# A helical minibinder for an S-protein homolog

The target is an S-protein homolog from the IRL clade.

Target sequence: MIVFVSFDKGTFAFESREDFSINPKVHVVITNGLDAPTTSKNITVHCKSKDDDLGFHTLMFGESWDFTFRPLVFPRWQETLFFCSFTWPKDPLLHYLDVYNQKKDECIECLWKITSKGGCKYNSNLKKYDVCVPWKSVQVVGANNSSKI

Starting binder: MDESDKIYQLYLQAQDEIFMDYYFEARREAESGDLYDEDKDDDLIAQAFAFAANNDEFRKYLEELEKKLKEAEEQ

Both the structures and the effects on binding are computational predictions, and none has been tested experimentally.

## Along the first helix

Our model suggests that leucine in place of the binder's Asp16, with tryptophan in place of Glu31, greatly hinders recognition of the target. No reliable complex emerges. Glu31 only grazes the target's Lys103, but Asp16 hydrogen-bonds to its His46 and Ser85. Leucine cannot make those bonds, which is the likelier cost.

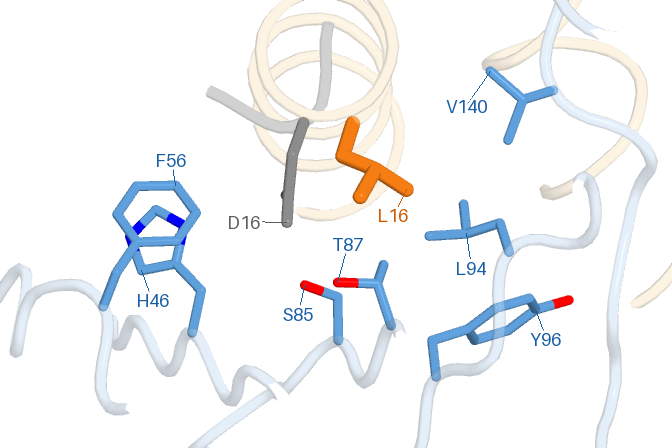
Leucine in place of Asp16, near target His46 and Ser85, with the old side chain gray, the new one orange and target residues blue. Only one of the repeated predictions is pictured each time, with dashes for its possible hydrogen bonds; some don't hold up in repeat predictions, and the text doesn't count them.

Phenylalanine in place of Tyr11, with leucine in place of Tyr23, renders the binder less potent in the prediction and leaves its position uncertain. In the parent, still the starting design, Tyr11 lies along target Val140 to Gly142 and hydrogen-bonds to the Val141 backbone, while Tyr23 touches target Phe83. Losing either the hydroxyl at 11 or the ring at 23 could matter.

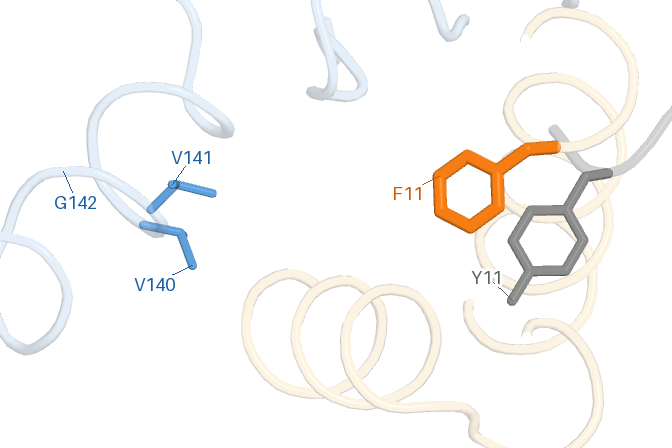
Phenylalanine in place of Tyr11, beside target Val140, Val141 and Gly142.

The mutant with isoleucine in place of Leu12 and asparagine in place of Arg27 is predicted to be far less able to bind, with no dependable placement. Leu12 rests against the target's Thr87, Leu94 and Val140, where a differently branched side chain may fit poorly. Asparagine gives up Arg27's salt bridge to target Asp98 and probably its reach to Leu81.

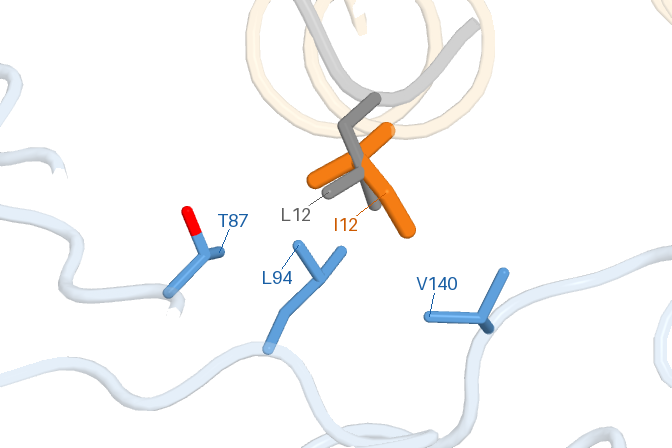
Isoleucine in place of Leu12, near target Thr87, Leu94 and Val140.

Our model suggests that lysine in place of Phe24, with threonine in place of Ala46, hinders recognition. The complex is poorly defined. Ala46 has no lasting target contact, whereas Phe24 sits among the target's Lys48, Ser49, Lys50, Leu81 and Phe83. Lysine would trade a broad nonpolar ring for a positive charge between two others.

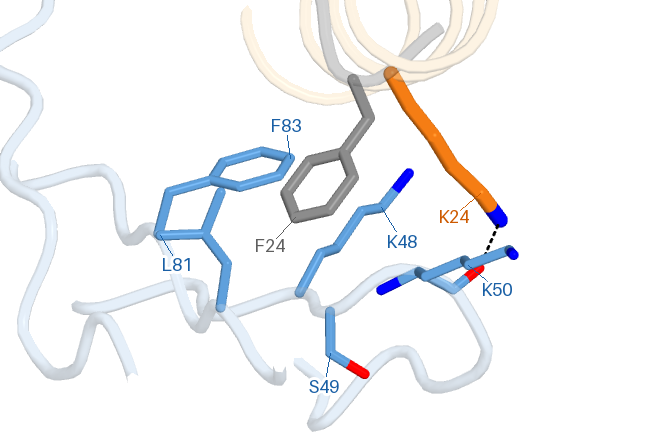
Lysine in place of Phe24, among target Lys48, Lys50, Leu81 and Phe83.

Valine in place of Phe19, with tyrosine in place of Arg27, is predicted to make the binder more potent. Valine keeps the contact with target Tyr96. Tyrosine keeps that with target Leu81, losing the Asp98 salt bridge but also the positive charge near Lys136, perhaps a worthwhile trade. The binder shifts: Asp16 gains a hydrogen bond to target Tyr96, while Tyr11 lets go of Val141. Both replacements carry forward into the new parent.

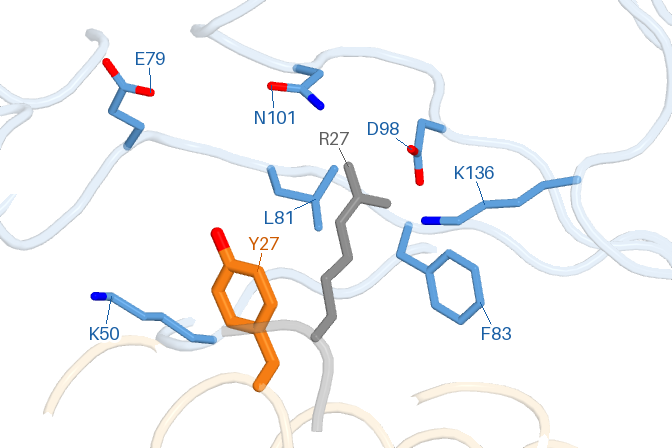
Tyrosine in place of Arg27, near target Leu81, Asp98 and Lys136.

The mutant with leucine in place of Met20 and asparagine in place of Asp42 is expected to bind far less well, and the model cannot settle its position. Asp42 merely brushes target Lys136. Met20 reaches across the target's His46, Lys48, Phe83, Cys84, Ser85 and Tyr96, a surface that may need its long, flexible chain.

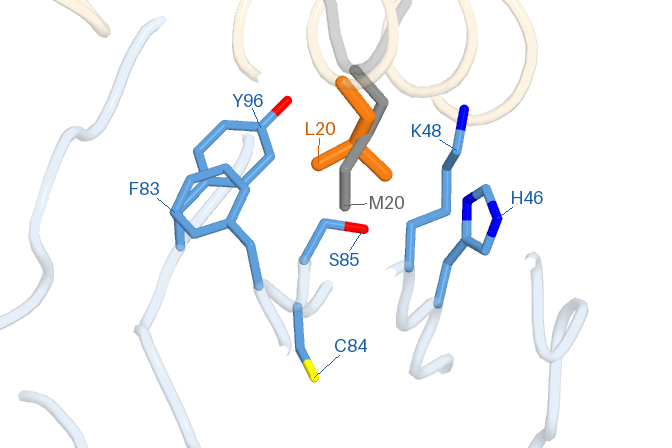
Leucine in place of Met20, over target His46, Phe83, Ser85 and Tyr96.

Our model suggests that glutamate in place of Tyr8, with phenylalanine in place of Tyr23, enhances recognition. Tyr8 hydrogen-bonds to the backbone of target Asp91. In the shifted complex, Glu8 instead meets Ala143 and Asn144 and bonds to the latter's backbone. Phe23 retains the nonpolar contacts with target Leu81 and Phe83, so the hydroxyl seems dispensable. The contributions cannot be separated, and this mutant becomes the parent.

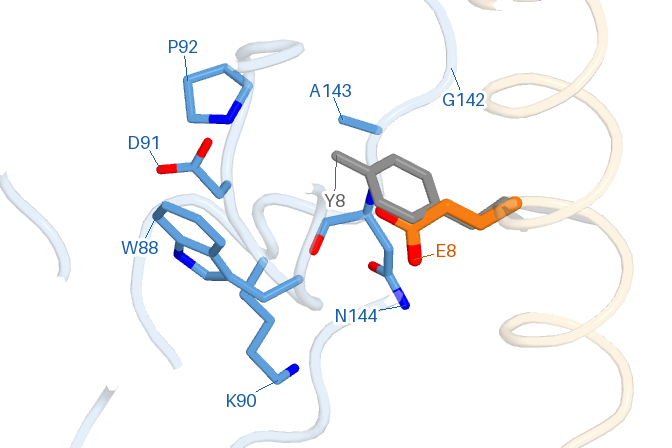
Glutamate in place of Tyr8, with target Asp91, Ala143 and Asn144.

Serine in place of Asp16, with asparagine in place of Asp42, renders the binder much less potent by prediction. No convincing complex remains. Asp16 now hydrogen-bonds to the target's His46, Ser85 and Tyr96, and serine is probably too short to span them. Neutralizing Asp42 also removes the salt bridge it makes to target Lys104 in this parent.

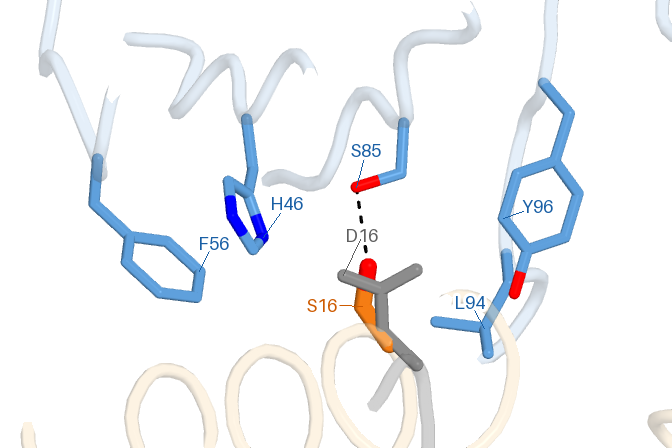
Serine in place of Asp16, near target His46, Ser85 and Tyr96.

## The second helix

The mutant with glutamate in place of both Asp41 and Ala53 is predicted to be less able to bind. Asp41 touches target Lys103; the longer Glu41 forms a salt bridge with Lys136 but approaches the like-charged Asp98. Glu53 abandons alanine's contact with target Val138 and only skims Asn145. The binder moves and Gln15 loses its hydrogen bond to target Val141, so the losses seem to outweigh the new bridge.

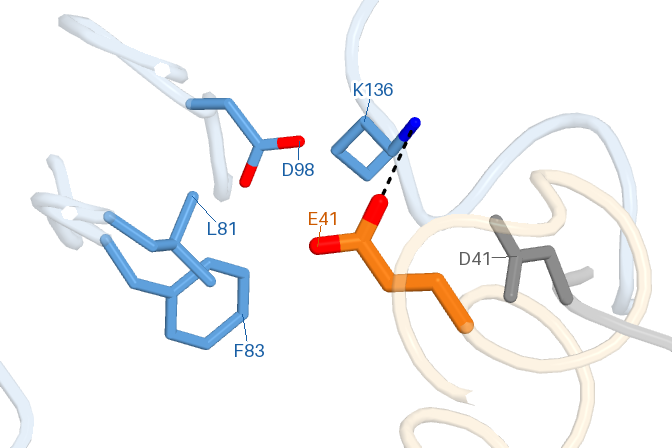
Glutamate in place of Asp41, near target Asp98 and Lys136, with the parent overlaid on the new pose.

Our model suggests that glutamate in place of both Asp41 and Phe49 severely hinders recognition. Unlike the previous mutant, which shares Glu41, this one has no trustworthy placement. That points to Phe49, whose ring lies against the target's Phe83, Tyr96 and Lys136 to Val138, a largely nonpolar patch ill suited to a carboxylate.

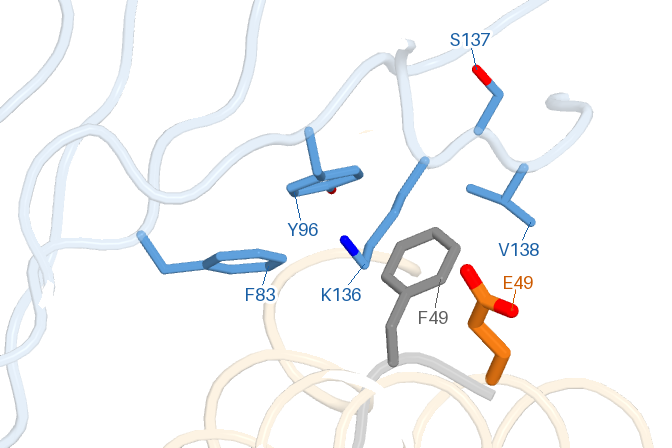
Glutamate in place of Phe49, near target Phe83, Tyr96 and Val138, with the mutant overlaid on the parent's pose.

## The lysine-rich edge and the valine stretch

Aspartate in place of Arg28, with methionine in place of Glu31, is predicted to render the binder far less potent. Asp28 gains a salt bridge to target Lys50 but lacks arginine's hydrogen bond to that residue's backbone. Methionine removes a likely repulsion from target Glu79, along with Glu31's salt bridges to Lys50 and Lys103. The binder shifts, and the new charge pair apparently fails to compensate.

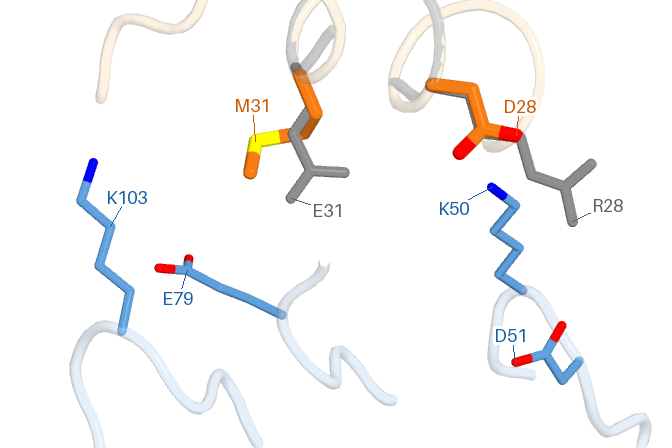
Aspartate in place of Arg28 and methionine in place of Glu31, near target Lys50, Glu79 and Lys103.

The mutant with phenylalanine in place of Gln15 and valine in place of Phe23 is expected to be much less able to bind. Phe15 touches target Val141 but cannot reproduce glutamine's hydrogen bond to its backbone. Val23 loses target Leu81 and Phe83 as the binder moves, suggesting that a small side chain cannot reach them.

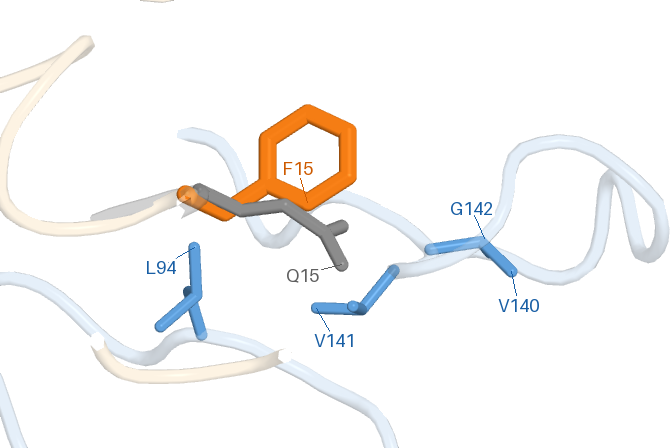
Phenylalanine in place of Gln15, beside target Val140 and Val141.

Our model suggests that phenylalanine in place of Asp21, with histidine in place of Phe24, greatly hinders recognition. The binder's position becomes uncertain. Asp21's salt bridge to target Lys48 is no longer possible, and histidine offers a smaller, more polar ring where Phe24 covers target Lys48 to Lys50 and Phe83.

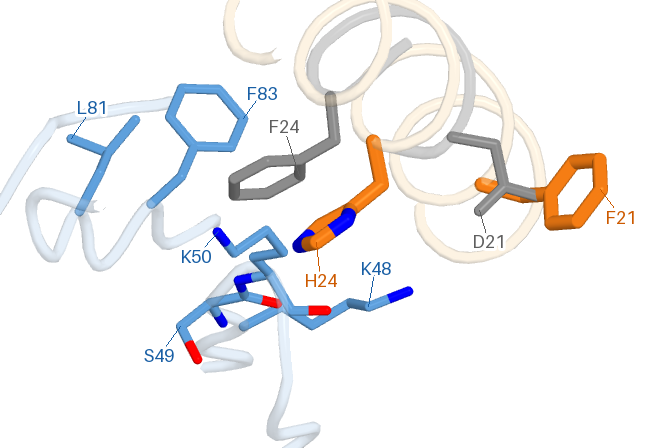
Phenylalanine in place of Asp21 and histidine in place of Phe24, near target Lys48, Lys50 and Phe83.

Lysine in place of both Gln15 and Glu17 renders the binder far less potent in the model. Lys15 meets target Leu94 instead of Val140 and the Val141 backbone. Although Glu17 sits near the like-charged target Asp53, lysine forms no bridge there and loses the contact with Phe56. Asp21 also parts from target Lys48 in the shifted complex.

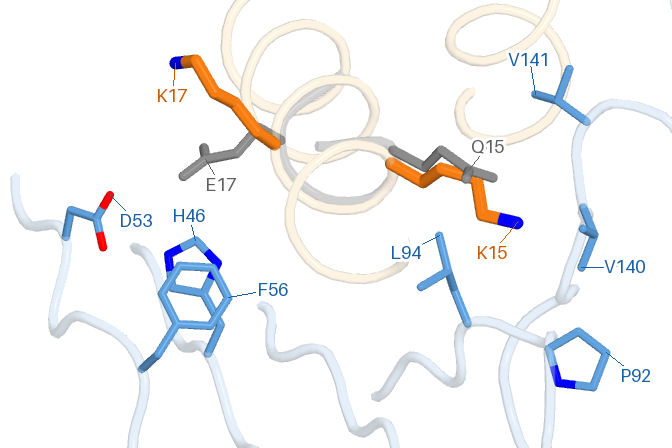
Lysine in place of Gln15 and Glu17, with target Asp53, Phe56, Leu94 and Val141.

The mutant with phenylalanine in place of Tyr11 and methionine in place of Arg28 is predicted to bind far less well, without a well-defined complex. Tyr11 now only grazes target Val141 and Gly142. The more evident loss is Arg28's hydrogen bond to the backbone of target Lys50, which methionine's side chain cannot donate.

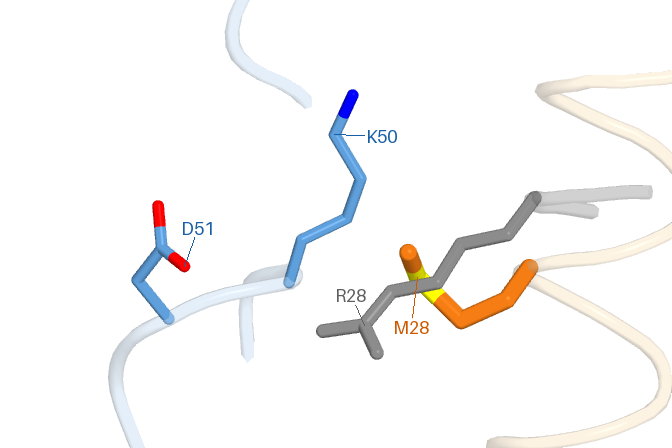
Methionine in place of Arg28, near target Lys50 and Asp51, with the mutant overlaid on the parent's pose.

Our model suggests that lysine in place of Tyr11, with arginine in place of Phe24, strongly hinders recognition. No reliable placement is found. Tyr11 has little contact to lose, while arginine, like lysine earlier at 24, would put positive charge beside the target's Lys48 and Lys50.

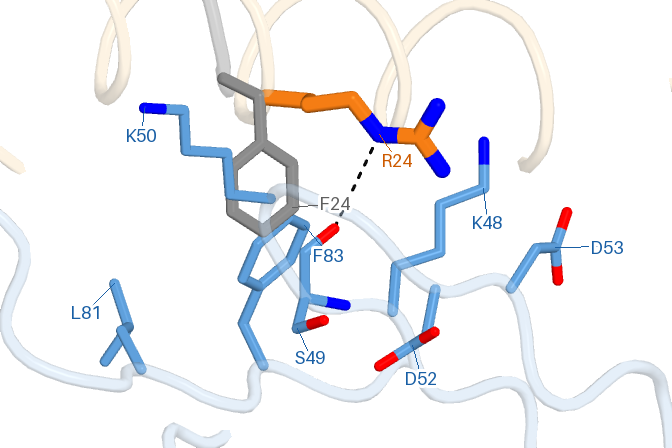
Arginine in place of Phe24, near target Lys48, Lys50 and Phe83.

Glycine in place of Arg28, with tryptophan in place of Leu65, is predicted to render the binder much less potent. The complex is again unresolved. Glycine removes the side chain that holds target Lys50 and may loosen the helix. On the third helix, tryptophan may be too bulky where Leu65 meets target Val141.

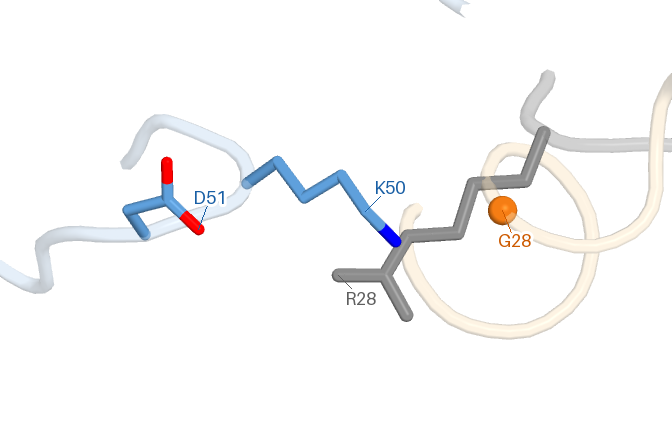
Glycine in place of Arg28, near target Lys50 and Asp51.

The mutant with lysine in place of Glu17 and arginine in place of Tyr27 is expected to be far less able to bind. Lys17 again leaves target Phe56 and finds no lasting partner. Arg27 still touches target Leu81 but does not recover its original bridge to Asp98. The binder shifts, separating Gln15 from target Val140 and Val141.

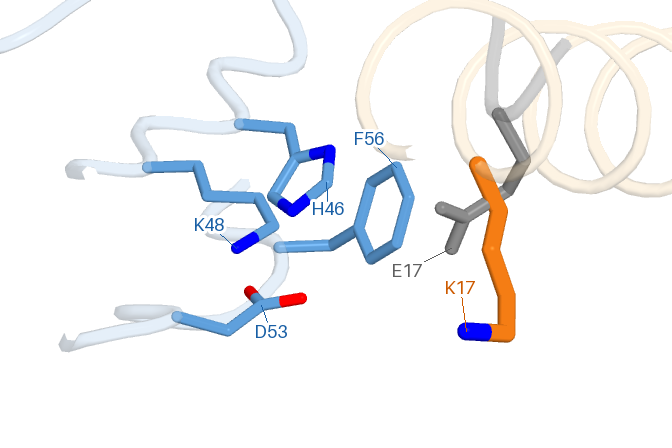
Lysine in place of Glu17, near target Lys48, Asp53 and Phe56.

Our model suggests that arginine in place of Gln13, with valine in place of Leu62, greatly hinders recognition. Arg13 keeps the contact with target Phe56, but the shorter Val62 no longer reaches Val141. Gln15's hydrogen bond to that same valine disappears as the binder moves. These changes may contribute, though they do not clearly explain so large a drop.

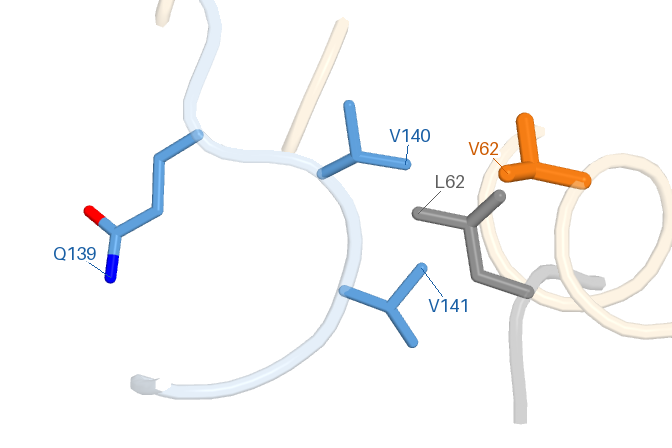
Valine in place of Leu62, beside target Gln139, Val140 and Val141.

## What the target favors

The best design carries Glu8, Val19, Phe23 and Tyr27. It has a confidently modeled interface and is predicted to bind far better than the starting binder.

Final binder: MDESDKIEQLYLQAQDEIVMDYFFEAYREAESGDLYDEDKDDDLIAQAFAFAANNDEFRKYLEELEKKLKEAEEQ

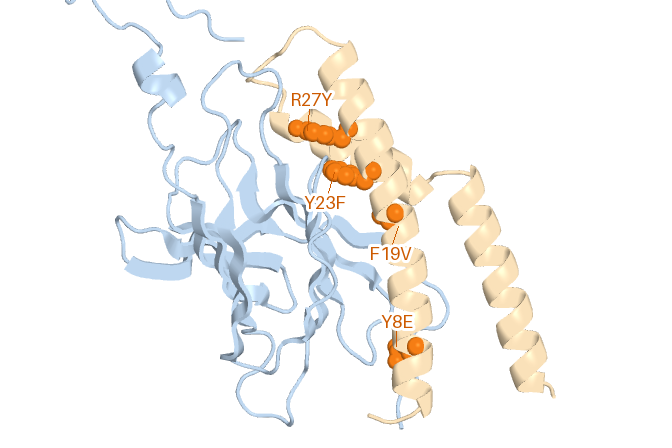
The whole final complex, with the target pale blue, the binder pale orange and side chains that differ from the start as orange spheres.

Every replacement was made in a pair, so preferences at single positions are inferences. The predictions favor a nonpolar core over the target's Leu81, Phe83 and Tyr96, built from a flexible methionine at binder position 20 and aromatic rings at 23, 24, 27 and 49. Valine suffices at 19, and leucines at 12, 62 and 65 cover target Val140 and Val141.

Around that core, they favor polar side chains of the right reach: Asp16 for the target's His46, Ser85 and Tyr96, and Glu8, Gln15 and Arg28 for the backbones of target Asn144, Val141 and Lys50, respectively. Acidic residues at 21, 31 and 42 suit the surrounding target lysines.

The predictions argue against charge at 24 or 49, lysine at 17, shortening the side chains at 23 or 62, and surrendering the hydrogen bonds at 15, 16 and 28. A salt bridge alone is a poor guide here: some mutants gain one and fare worse, while one that fares better gives one up.